Engineer: The target is the quinol monooxygenase YgiN from Jiangella, or possibly one domain of it. The site is a mostly helical surface mixing hydrophobic patches with charged side chains, and the binder is a nanobody.

The target sequence is MSEPFIFVSNHRVKEGRLEELCRLCREYADFVEANEPRAMGFRLSIDDDGPRLSHIIVQPDAAAMDEHLKMAHERIGAALELVDTTSVEVYGQPGPLLAEALRHNADMGVPVAIASERLGGFARPVAA

The starting nanobody is EVQLVESGGGLVQAGGSLRLSCVASGIKLNTYIMAWYRQPPGNERDWVATIMRDGTLYADSVKGRFTVSRDNAKNTLYLQMNSLEPEDTATYYCWDFGTFIWGQGTLVTVSS

This is the structural model for those sequences.
Amino acid sequence: MSEPFIFVSNHRVKEGRLEELCRLCREYADFVEANEPRAMGFRLSIDDDGPRLSHIIVQPDAAAMDEHLKMAHERIGAALELVDTTSVEVYGQPGPLLAEALRHNADMGVPVAIASERLGGFARPVAA
Amino acid sequence: EVQLVESGGGLVQAGGSLRLSCVASGIKLNTYIMAWYRQPPGNERDWVATIMRDGTLYADSVKGRFTVSRDNAKNTLYLQMNSLEPEDTATYYCWDFGTFIWGQGTLVTVSS
Repeated sequence: MSEPFIFVSNHRVKEGRLEELCRLCREYADFVEANEPRAMGFRLSIDDDGPRLSHIIVQPDAAAMDEHLKMAHERIGAALELVDTTSVEVYGQPGPLLAEALRHNADMGVPVAIASERLGGFARPVAA
Repeated sequence: EVQLVESGGGLVQAGGSLRLSCVASGIKLNTYIMAWYRQPPGNERDWVATIMRDGTLYADSVKGRFTVSRDNAKNTLYLQMNSLEPEDTATYYCWDFGTFIWGQGTLVTVSS
């Protein structure tokens, strides 16, 4: 099995936008579940104290992550308007589309970390 | 068949102004994120400005001199460049977040 590709981003929710963001995030998660059968994991969570949003995506490879960016771009864009991104972390070698997006975030001053060298790890199948 | 086409570049004297256009076909520019980049001769592409539906951001080197805007009815992104300096000489590209498409570029030369 190839190494899972992992994407993590963190965001501060803009003042007054939490309710709208939560609605968009639920719709976004439903869209990905319905339309991206290769995605291995997808999580959007709000800090208990609010208003911080965390996003975790687990993909089978970098190509699946790039396809996600193309398929979900409107939902991603809508959510990004409601937050300020505070960090992005990638575990794996980004594909060309994600690399462009990461560079754009870095250009705008967002901390971006890419950990492309795998030292080890595993994933177990989910038991029924 | 999605394309971004820049125009409006040319030769201008330092202190002058130019307005660049980026016309889209095959997509609607009502996406949430679009950007301008530039590539000086012999150098890498540098970020210039980003426009979102309700916000704009600028590189420090152009802040106060350049303004990004868009006209969704004309499917066009603009870059108004004022108080141009020789260091602004570059090929200017537009980039769309949703499609990850780059235009072919338009050359701006700023002479002393």

Analyst: All structures and outcomes here are computed, and none has been confirmed by experiment. Numbering runs sequentially along each chain, with no antibody scheme. Mutations are always in the nanobody, and each variant is compared with the parent sequence, the best design up to that point.

Engineer: What happens with M52Q, W95H and F100W?

Analyst: Predicted affinity falls sharply, and the variant has no reliable pose. In the parent, CDR2's M52 only grazes target E81. In CDR3, W95 hydrogen-bonds to target E100 and rests against H104, while F100 nestles among target L69, L97, E100 and A101. Shrinking one ring and enlarging the other may spoil that fit.

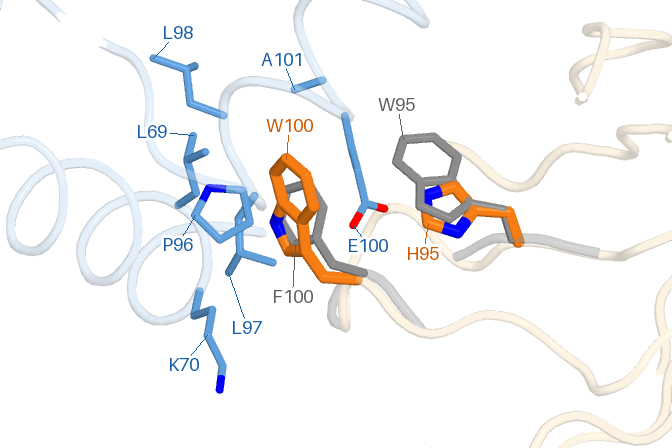
F100W and W95H overlaid on the parent pose near target L69, L97, E100 and A101, with old side chains gray, new ones orange and target residues blue. Throughout, dashed lines are the polar contacts of just the one model drawn; the text goes by what most predictions agree on, which may be fewer bonds.

Engineer: And L57F, G98I and F100Y?

Analyst: This variant underperforms in silico. F57 in CDR2 keeps leucine's contact with target M108, and I98 in CDR3 leans on target H73, which glycine hardly reached. Y100 holds target L69 and L97 but loses E100 and A101, so its hydroxyl may suit this largely nonpolar patch poorly.

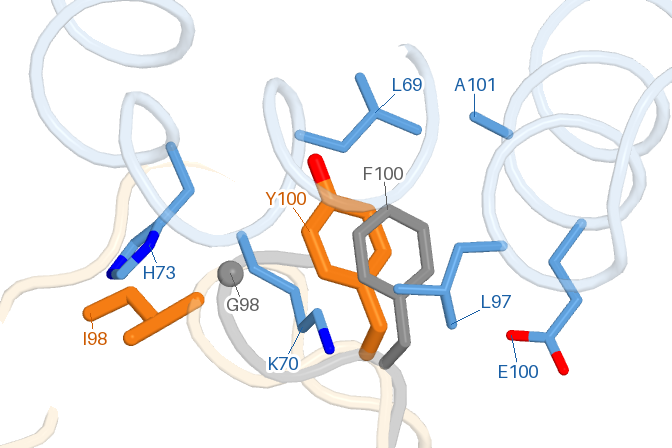
F100Y and G98I with target L69, H73, L97, E100 and A101.

Engineer: How about Y32N, L57I and G98A?

Analyst: They are predicted to weaken binding greatly, leaving no trustworthy pose. CDR1's Y32 lies across target E74, G77 and A78, where small side chains leave room for a ring. Asparagine would cover less, though branching at 57 or a methyl at 98 could also matter.

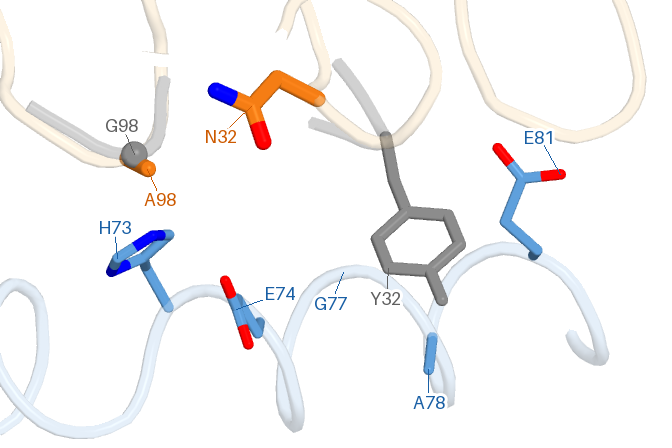
Y32N and G98A overlaid on the parent pose beside target H73, E74, G77 and A78.

Engineer: What do R53H, W95Y and G98S do?

Analyst: They make a far poorer predicted binder that cannot be placed with confidence. CDR2's R53 meets target E81 through packing and a backbone hydrogen bond. Histidine is shorter, tyrosine may not reproduce W95's hydrogen bond to target E100, and serine restricts a flexible glycine position.

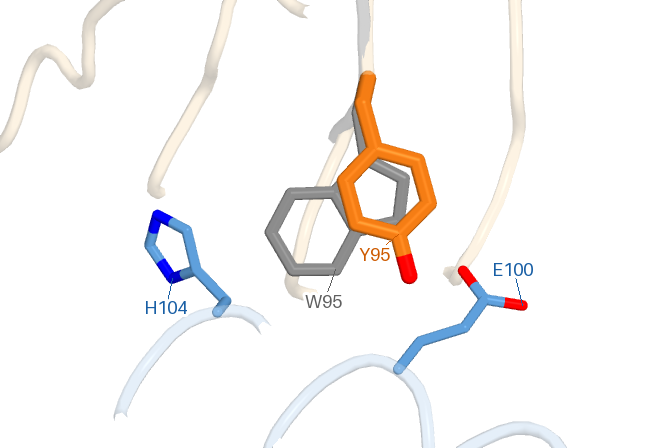
W95Y overlaid on the parent pose with target E100 and H104.

Engineer: Next come M52L, L57E and F100N.

Analyst: Predicted affinity falls. L52 makes no lasting contact, while E57 still rests on target M108. N100 retains target L97 and E100 but gives up L69 and A101, and binder W95 loses its hydrogen bond. These losses seem to outweigh new packing by binder I33 and F97 on target L80.

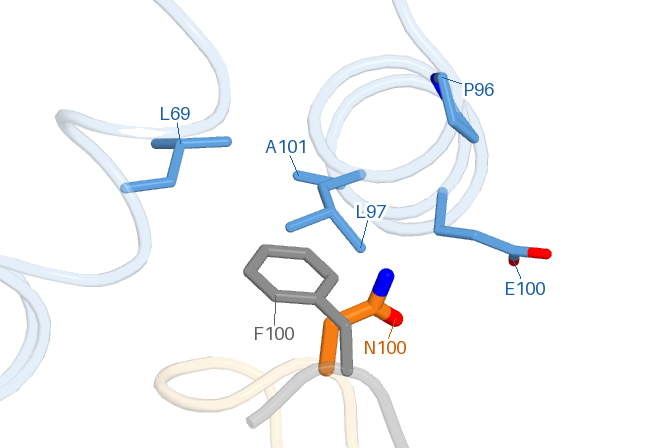
F100N with target L69, L97, E100 and A101.

Engineer: What about F97S with G98D?

Analyst: The pair underperforms badly in silico, with no dependable pose. Serine removes the CDR3 ring that sits against target I76. Aspartate adds charge where glycine only skims target K70 and H73, and either change could unsettle the loop.

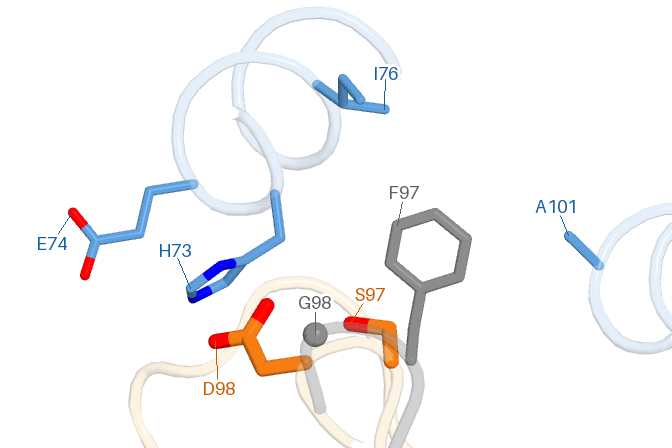
F97S and G98D overlaid on the parent pose near target H73, E74, I76 and A101.

Engineer: Suppose the mutations are Y32R, A35V and F100W.

Analyst: The result is a much poorer predicted binder whose position is uncertain. Arginine replaces the flat ring over target G77 and A78, valine adds bulk where CDR1's A35 brushes target H104, and tryptophan may crowd F100's patch. Their effects cannot be separated.

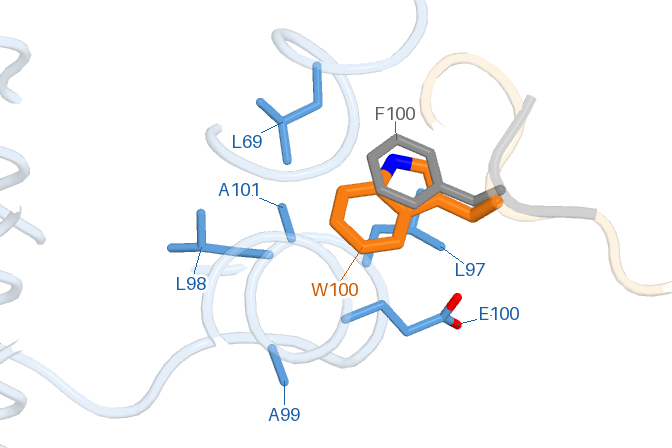
F100W overlaid on the parent pose among target L69, L97, E100 and A101.

Engineer: How do Y32H, D54G and W95Y fare?

Analyst: Predicted affinity falls steeply, and no convincing pose emerges. CDR2's D54 makes a backbone hydrogen bond to target E81 despite their like charges. Glycine removes the repulsion but may loosen the loop, while smaller rings at 32 and 95 would cover less of the target helices.

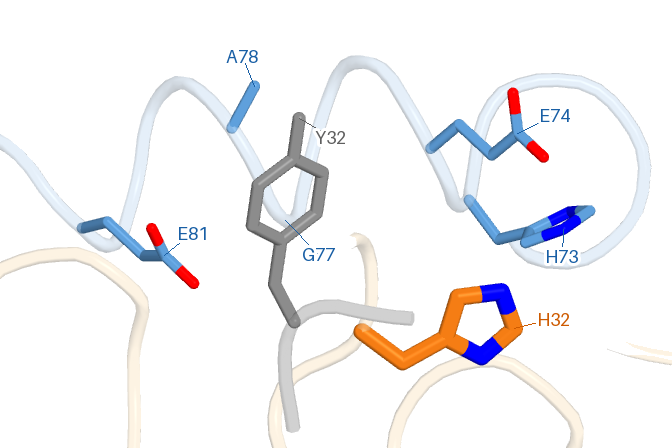
Y32H with target E74, G77, A78 and E81.

Engineer: And T31H with M52Q?

Analyst: This variant outperforms in silico and becomes the parent sequence. Position 31 in CDR1 has no stable contact before or after. Q52 lightly touches target L80 as well as E81, and binder I33 now packs against L80. The contacts explain little of the gain, but M52Q's earlier setback probably depended on its companions.

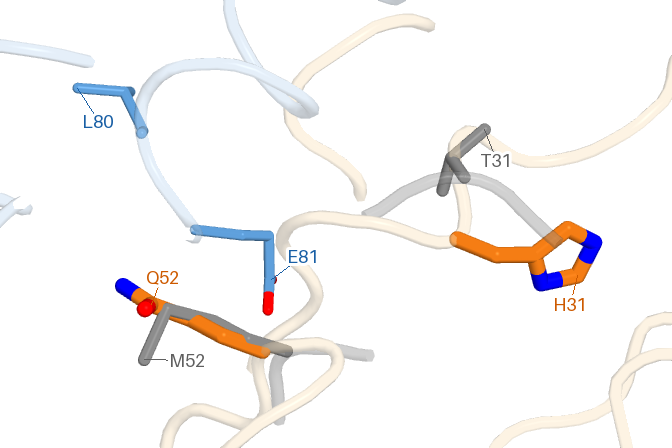
M52Q and T31H near target L80 and E81.

Engineer: What comes of N30S, T50S and F97I?

Analyst: Together they are predicted to weaken binding severely, and the pose is unresolved. CDR1's N30 has no regular partner, but CDR2's T50 hydrogen-bonds to target H104 and packs between it and M108. Serine keeps the hydroxyl without the methyl, which may cost packing, and isoleucine reshapes the contact with target I76.

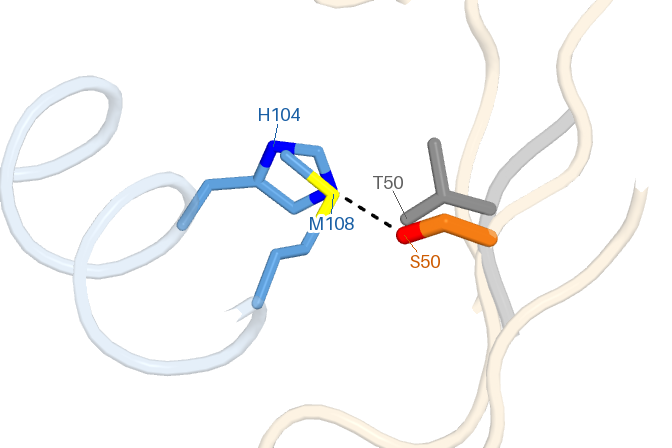
T50S with target H104 and M108.

Engineer: Consider A35Y and F100Y.

Analyst: Predicted affinity falls a long way, with no credible pose. Alanine already reaches target H104, so a tyrosine there may not fit. F100Y also alters the ring against target L69 and L97, although it allowed a pose in an earlier variant.

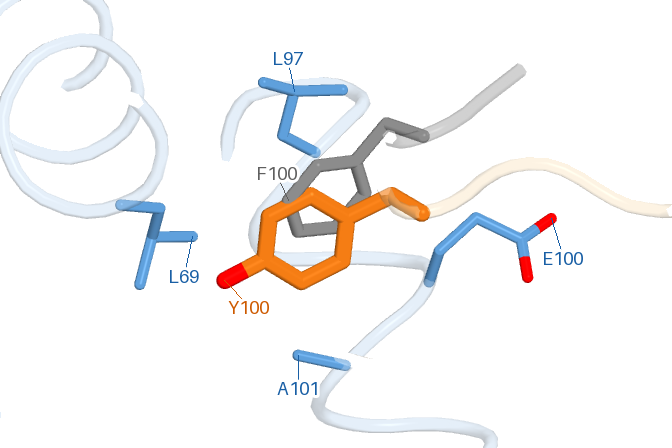
F100Y with target L69, L97, E100 and A101.

Engineer: What about Y32S, D54S and F100G?

Analyst: That is a poorer predicted binder. Y32 only grazes target E74 in this parent, and serine loses even that. S54 hydrogen-bonds to target E81, relieving repulsion but giving up D54's salt bridge to target R17. G100 keeps just a trace of contact with target L97, so lost hydrophobic packing is a likely cost.

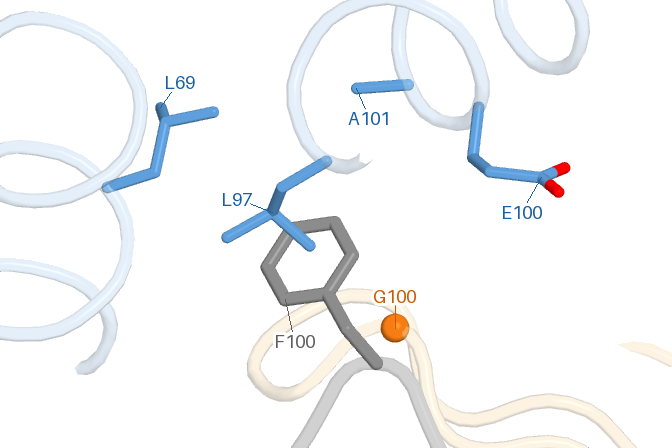
F100G with target L69, L97, E100 and A101.

Engineer: How do Y32K, Q52L and F100K compare?

Analyst: They underperform heavily in silico and yield no reliable pose. Lysines might seem suited to target E74 and E100, but K100 would bring charge against target L69 and L97. Leucine also removes the amide near target L80 and E81.

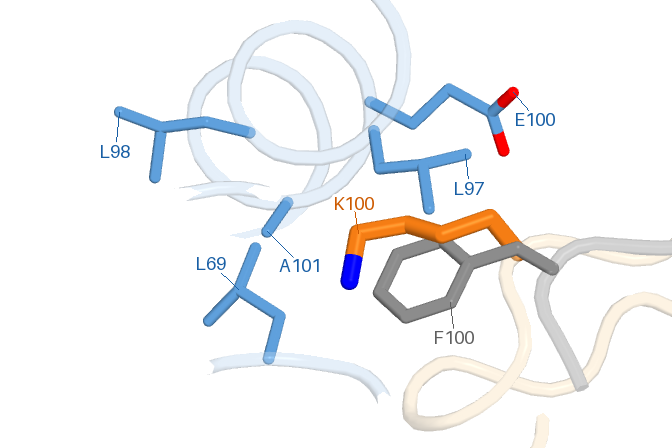
F100K overlaid on the parent pose near target L69, L97, E100 and A101.

Engineer: And G98N, T99A and F100N, all in CDR3?

Analyst: A large fall in predicted affinity follows, with the placement in doubt. G98 skims target H73 and T99 has no consistent partner, so F100 is the only substantial contact replaced. A small amide probably covers its leucine patch poorly, though the loop's shape may change too.

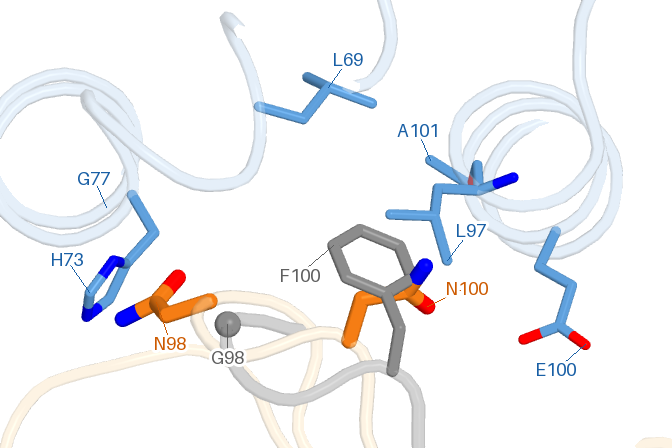
F100N and G98N with target L69, H73, L97 and A101.

Engineer: What happens with G55E, Y58I and F97R?

Analyst: They are predicted to strengthen binding, and all three carry forward. R97 trades phenylalanine's contact with target I76 for packing on A101 and hydrogen bonds to H104 and N105, as a long chain with a polar tip can. In CDR2, E55 gains a salt bridge to target K14, albeit near the like-charged D84, while position 58 stays out of contact.

Elsewhere, binder H31 meets target E81 and Q52 hydrogen-bonds to the target L80 backbone, though R53 loses its backbone bond. The new polar pairings plausibly help, but no mutation is isolated.

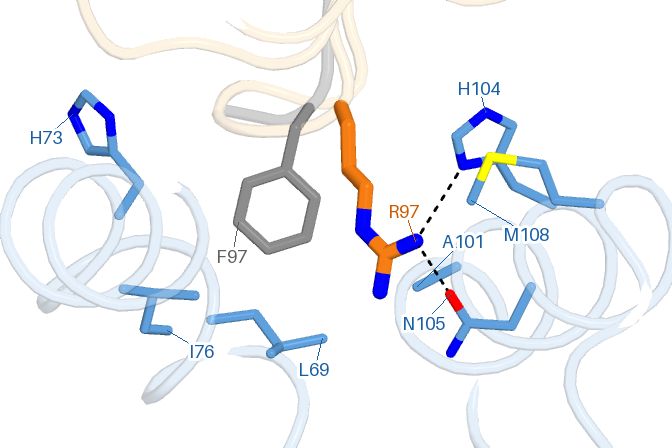
F97R with target I76, A101, H104 and N105.

Engineer: Then R97Y, G98V and F100W?

Analyst: This is a far poorer predicted binder, lacking a settled pose. Tyrosine is unlikely to match arginine's bonds to both target H104 and N105. Valine and tryptophan also add bulk near target L69, possibly crowding CDR3.

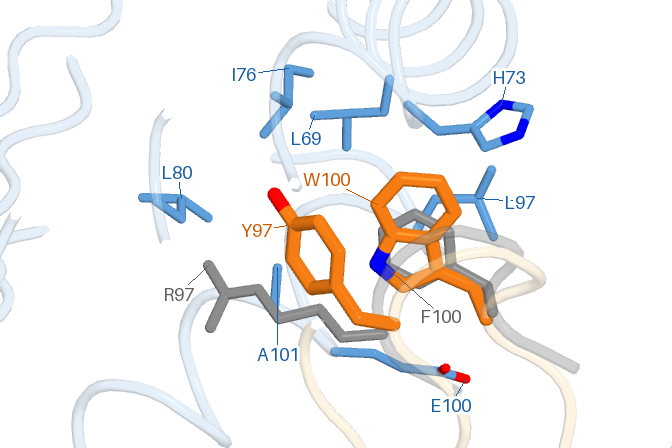
F100W and R97Y with target L69, H73, L97 and A101.

Engineer: What do L29T, R53K and T99M give?

Analyst: Predicted affinity rises, making this the new parent sequence. In CDR1, T29 hydrogen-bonds to target E74, where leucine had no lasting contact. Binder N30 also bonds to E74 and Y32 settles onto target G77 and A78, although H31 leaves E81.

K53 still packs on target E81 near the like-charged R17 but loses arginine's salt bridge, and M99, like threonine, just brushes target H73. Better seating of CDR1 is the likeliest explanation.

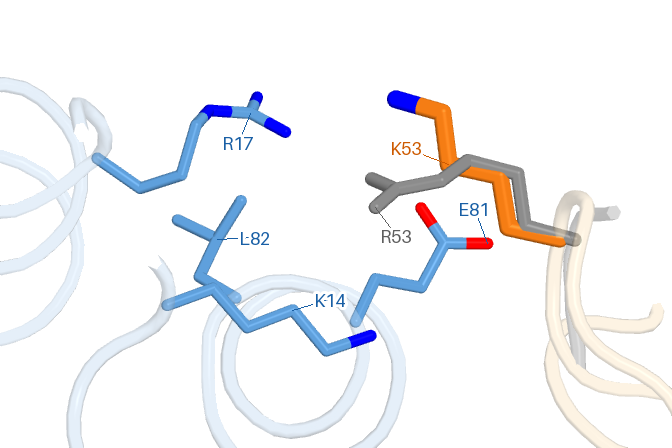
R53K with target K14, R17 and E81.

Engineer: How about L57I with R97T?

Analyst: It underperforms by a wide margin in silico. I57 scarcely reaches target M108, which leucine packed against. T97 keeps target H104 but loses A101 and N105, suggesting that reach matters. Binder W95 also loses its hydrogen bond and Q52 its packing on target E81, and a new salt bridge from binder K28 to target E74 does not compensate.

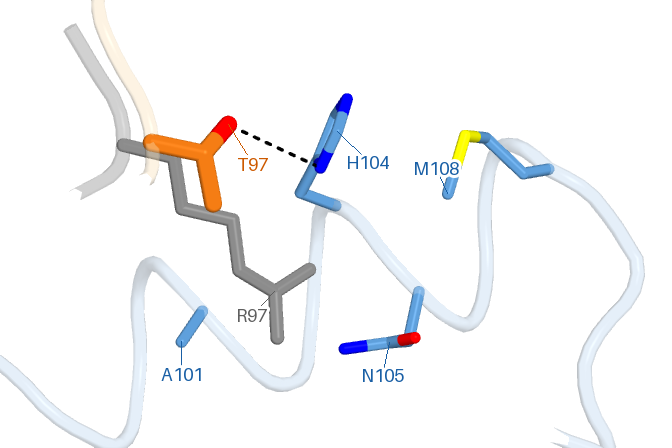
R97T with target A101, H104, N105 and M108.

Engineer: And Y32L, T50I and L57Y?

Analyst: These are predicted to weaken binding drastically, with no secure pose. Leucine replaces a ring now spanning target E74, G77, A78 and E81. Isoleucine cannot make T50's side-chain hydrogen bond to target H104, and tyrosine may crowd target M108.

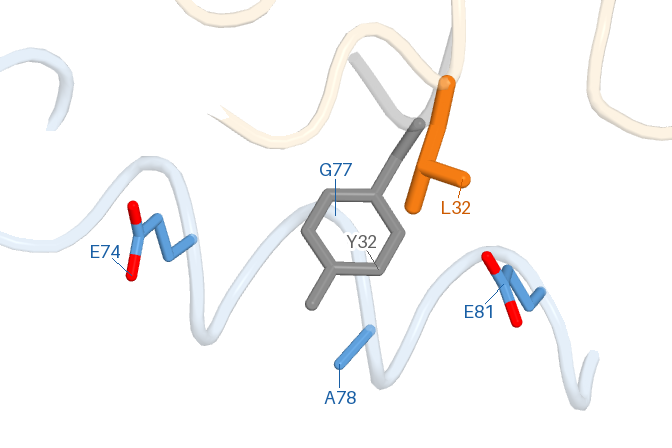
Y32L with target E74, G77, A78 and E81.

Engineer: Which design is best overall?

Analyst: The one combining L29T, T31H, M52Q, R53K, G55E, Y58I, F97R and T99M. It is a far better predicted binder than the start, with a confidently modelled interface.

Its sequence is EVQLVESGGGLVQAGGSLRLSCVASGIKTNHYIMAWYRQPPGNERDWVATIQKDETLIADSVKGRFTVSRDNAKNTLYLQMNSLEPEDTATYYCWDRGMFIWGQGTLVTVSS

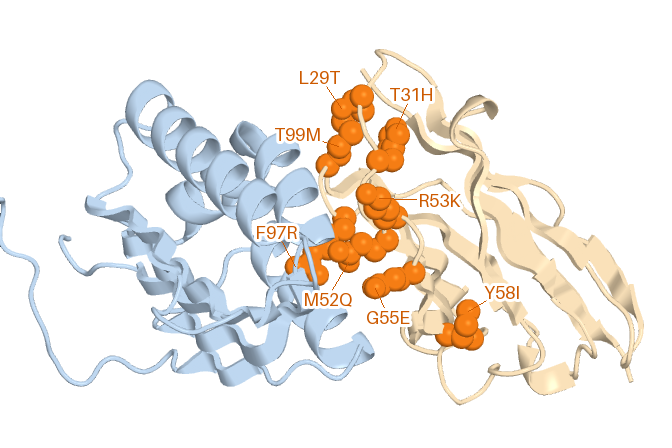
The whole final complex, with the target pale blue, the binder pale orange and side chains that differ from the start as orange spheres.

Engineer: What does this target want from a binder?

Analyst: The predictions favor aromatic packing surrounded by well-placed polar groups, though every variant combines mutations, so individual preferences remain inferences. They keep F100 on the target's L69 and L97 patch, W95 against target E100 and H104, and Y32 over target G77 and A78. T50 supplies a hydroxyl for target H104 and, with L57, packs on M108. Framework residues Y37, R45, W47 and W102, never varied, engage the target helix from E100 to M108.

Around that core, they favor a long hydrogen-bond donor at 97 for target H104 and N105, small polar side chains at 29 and 30 for target E74, an amide at 52 for the target L80 backbone, and an acid at 55 for target K14. They disfavor replacing the aromatics at 32, 95 and 100, even with other rings, as well as shortening R97, changing T50 or L57, and adding bulk at A35 or G98.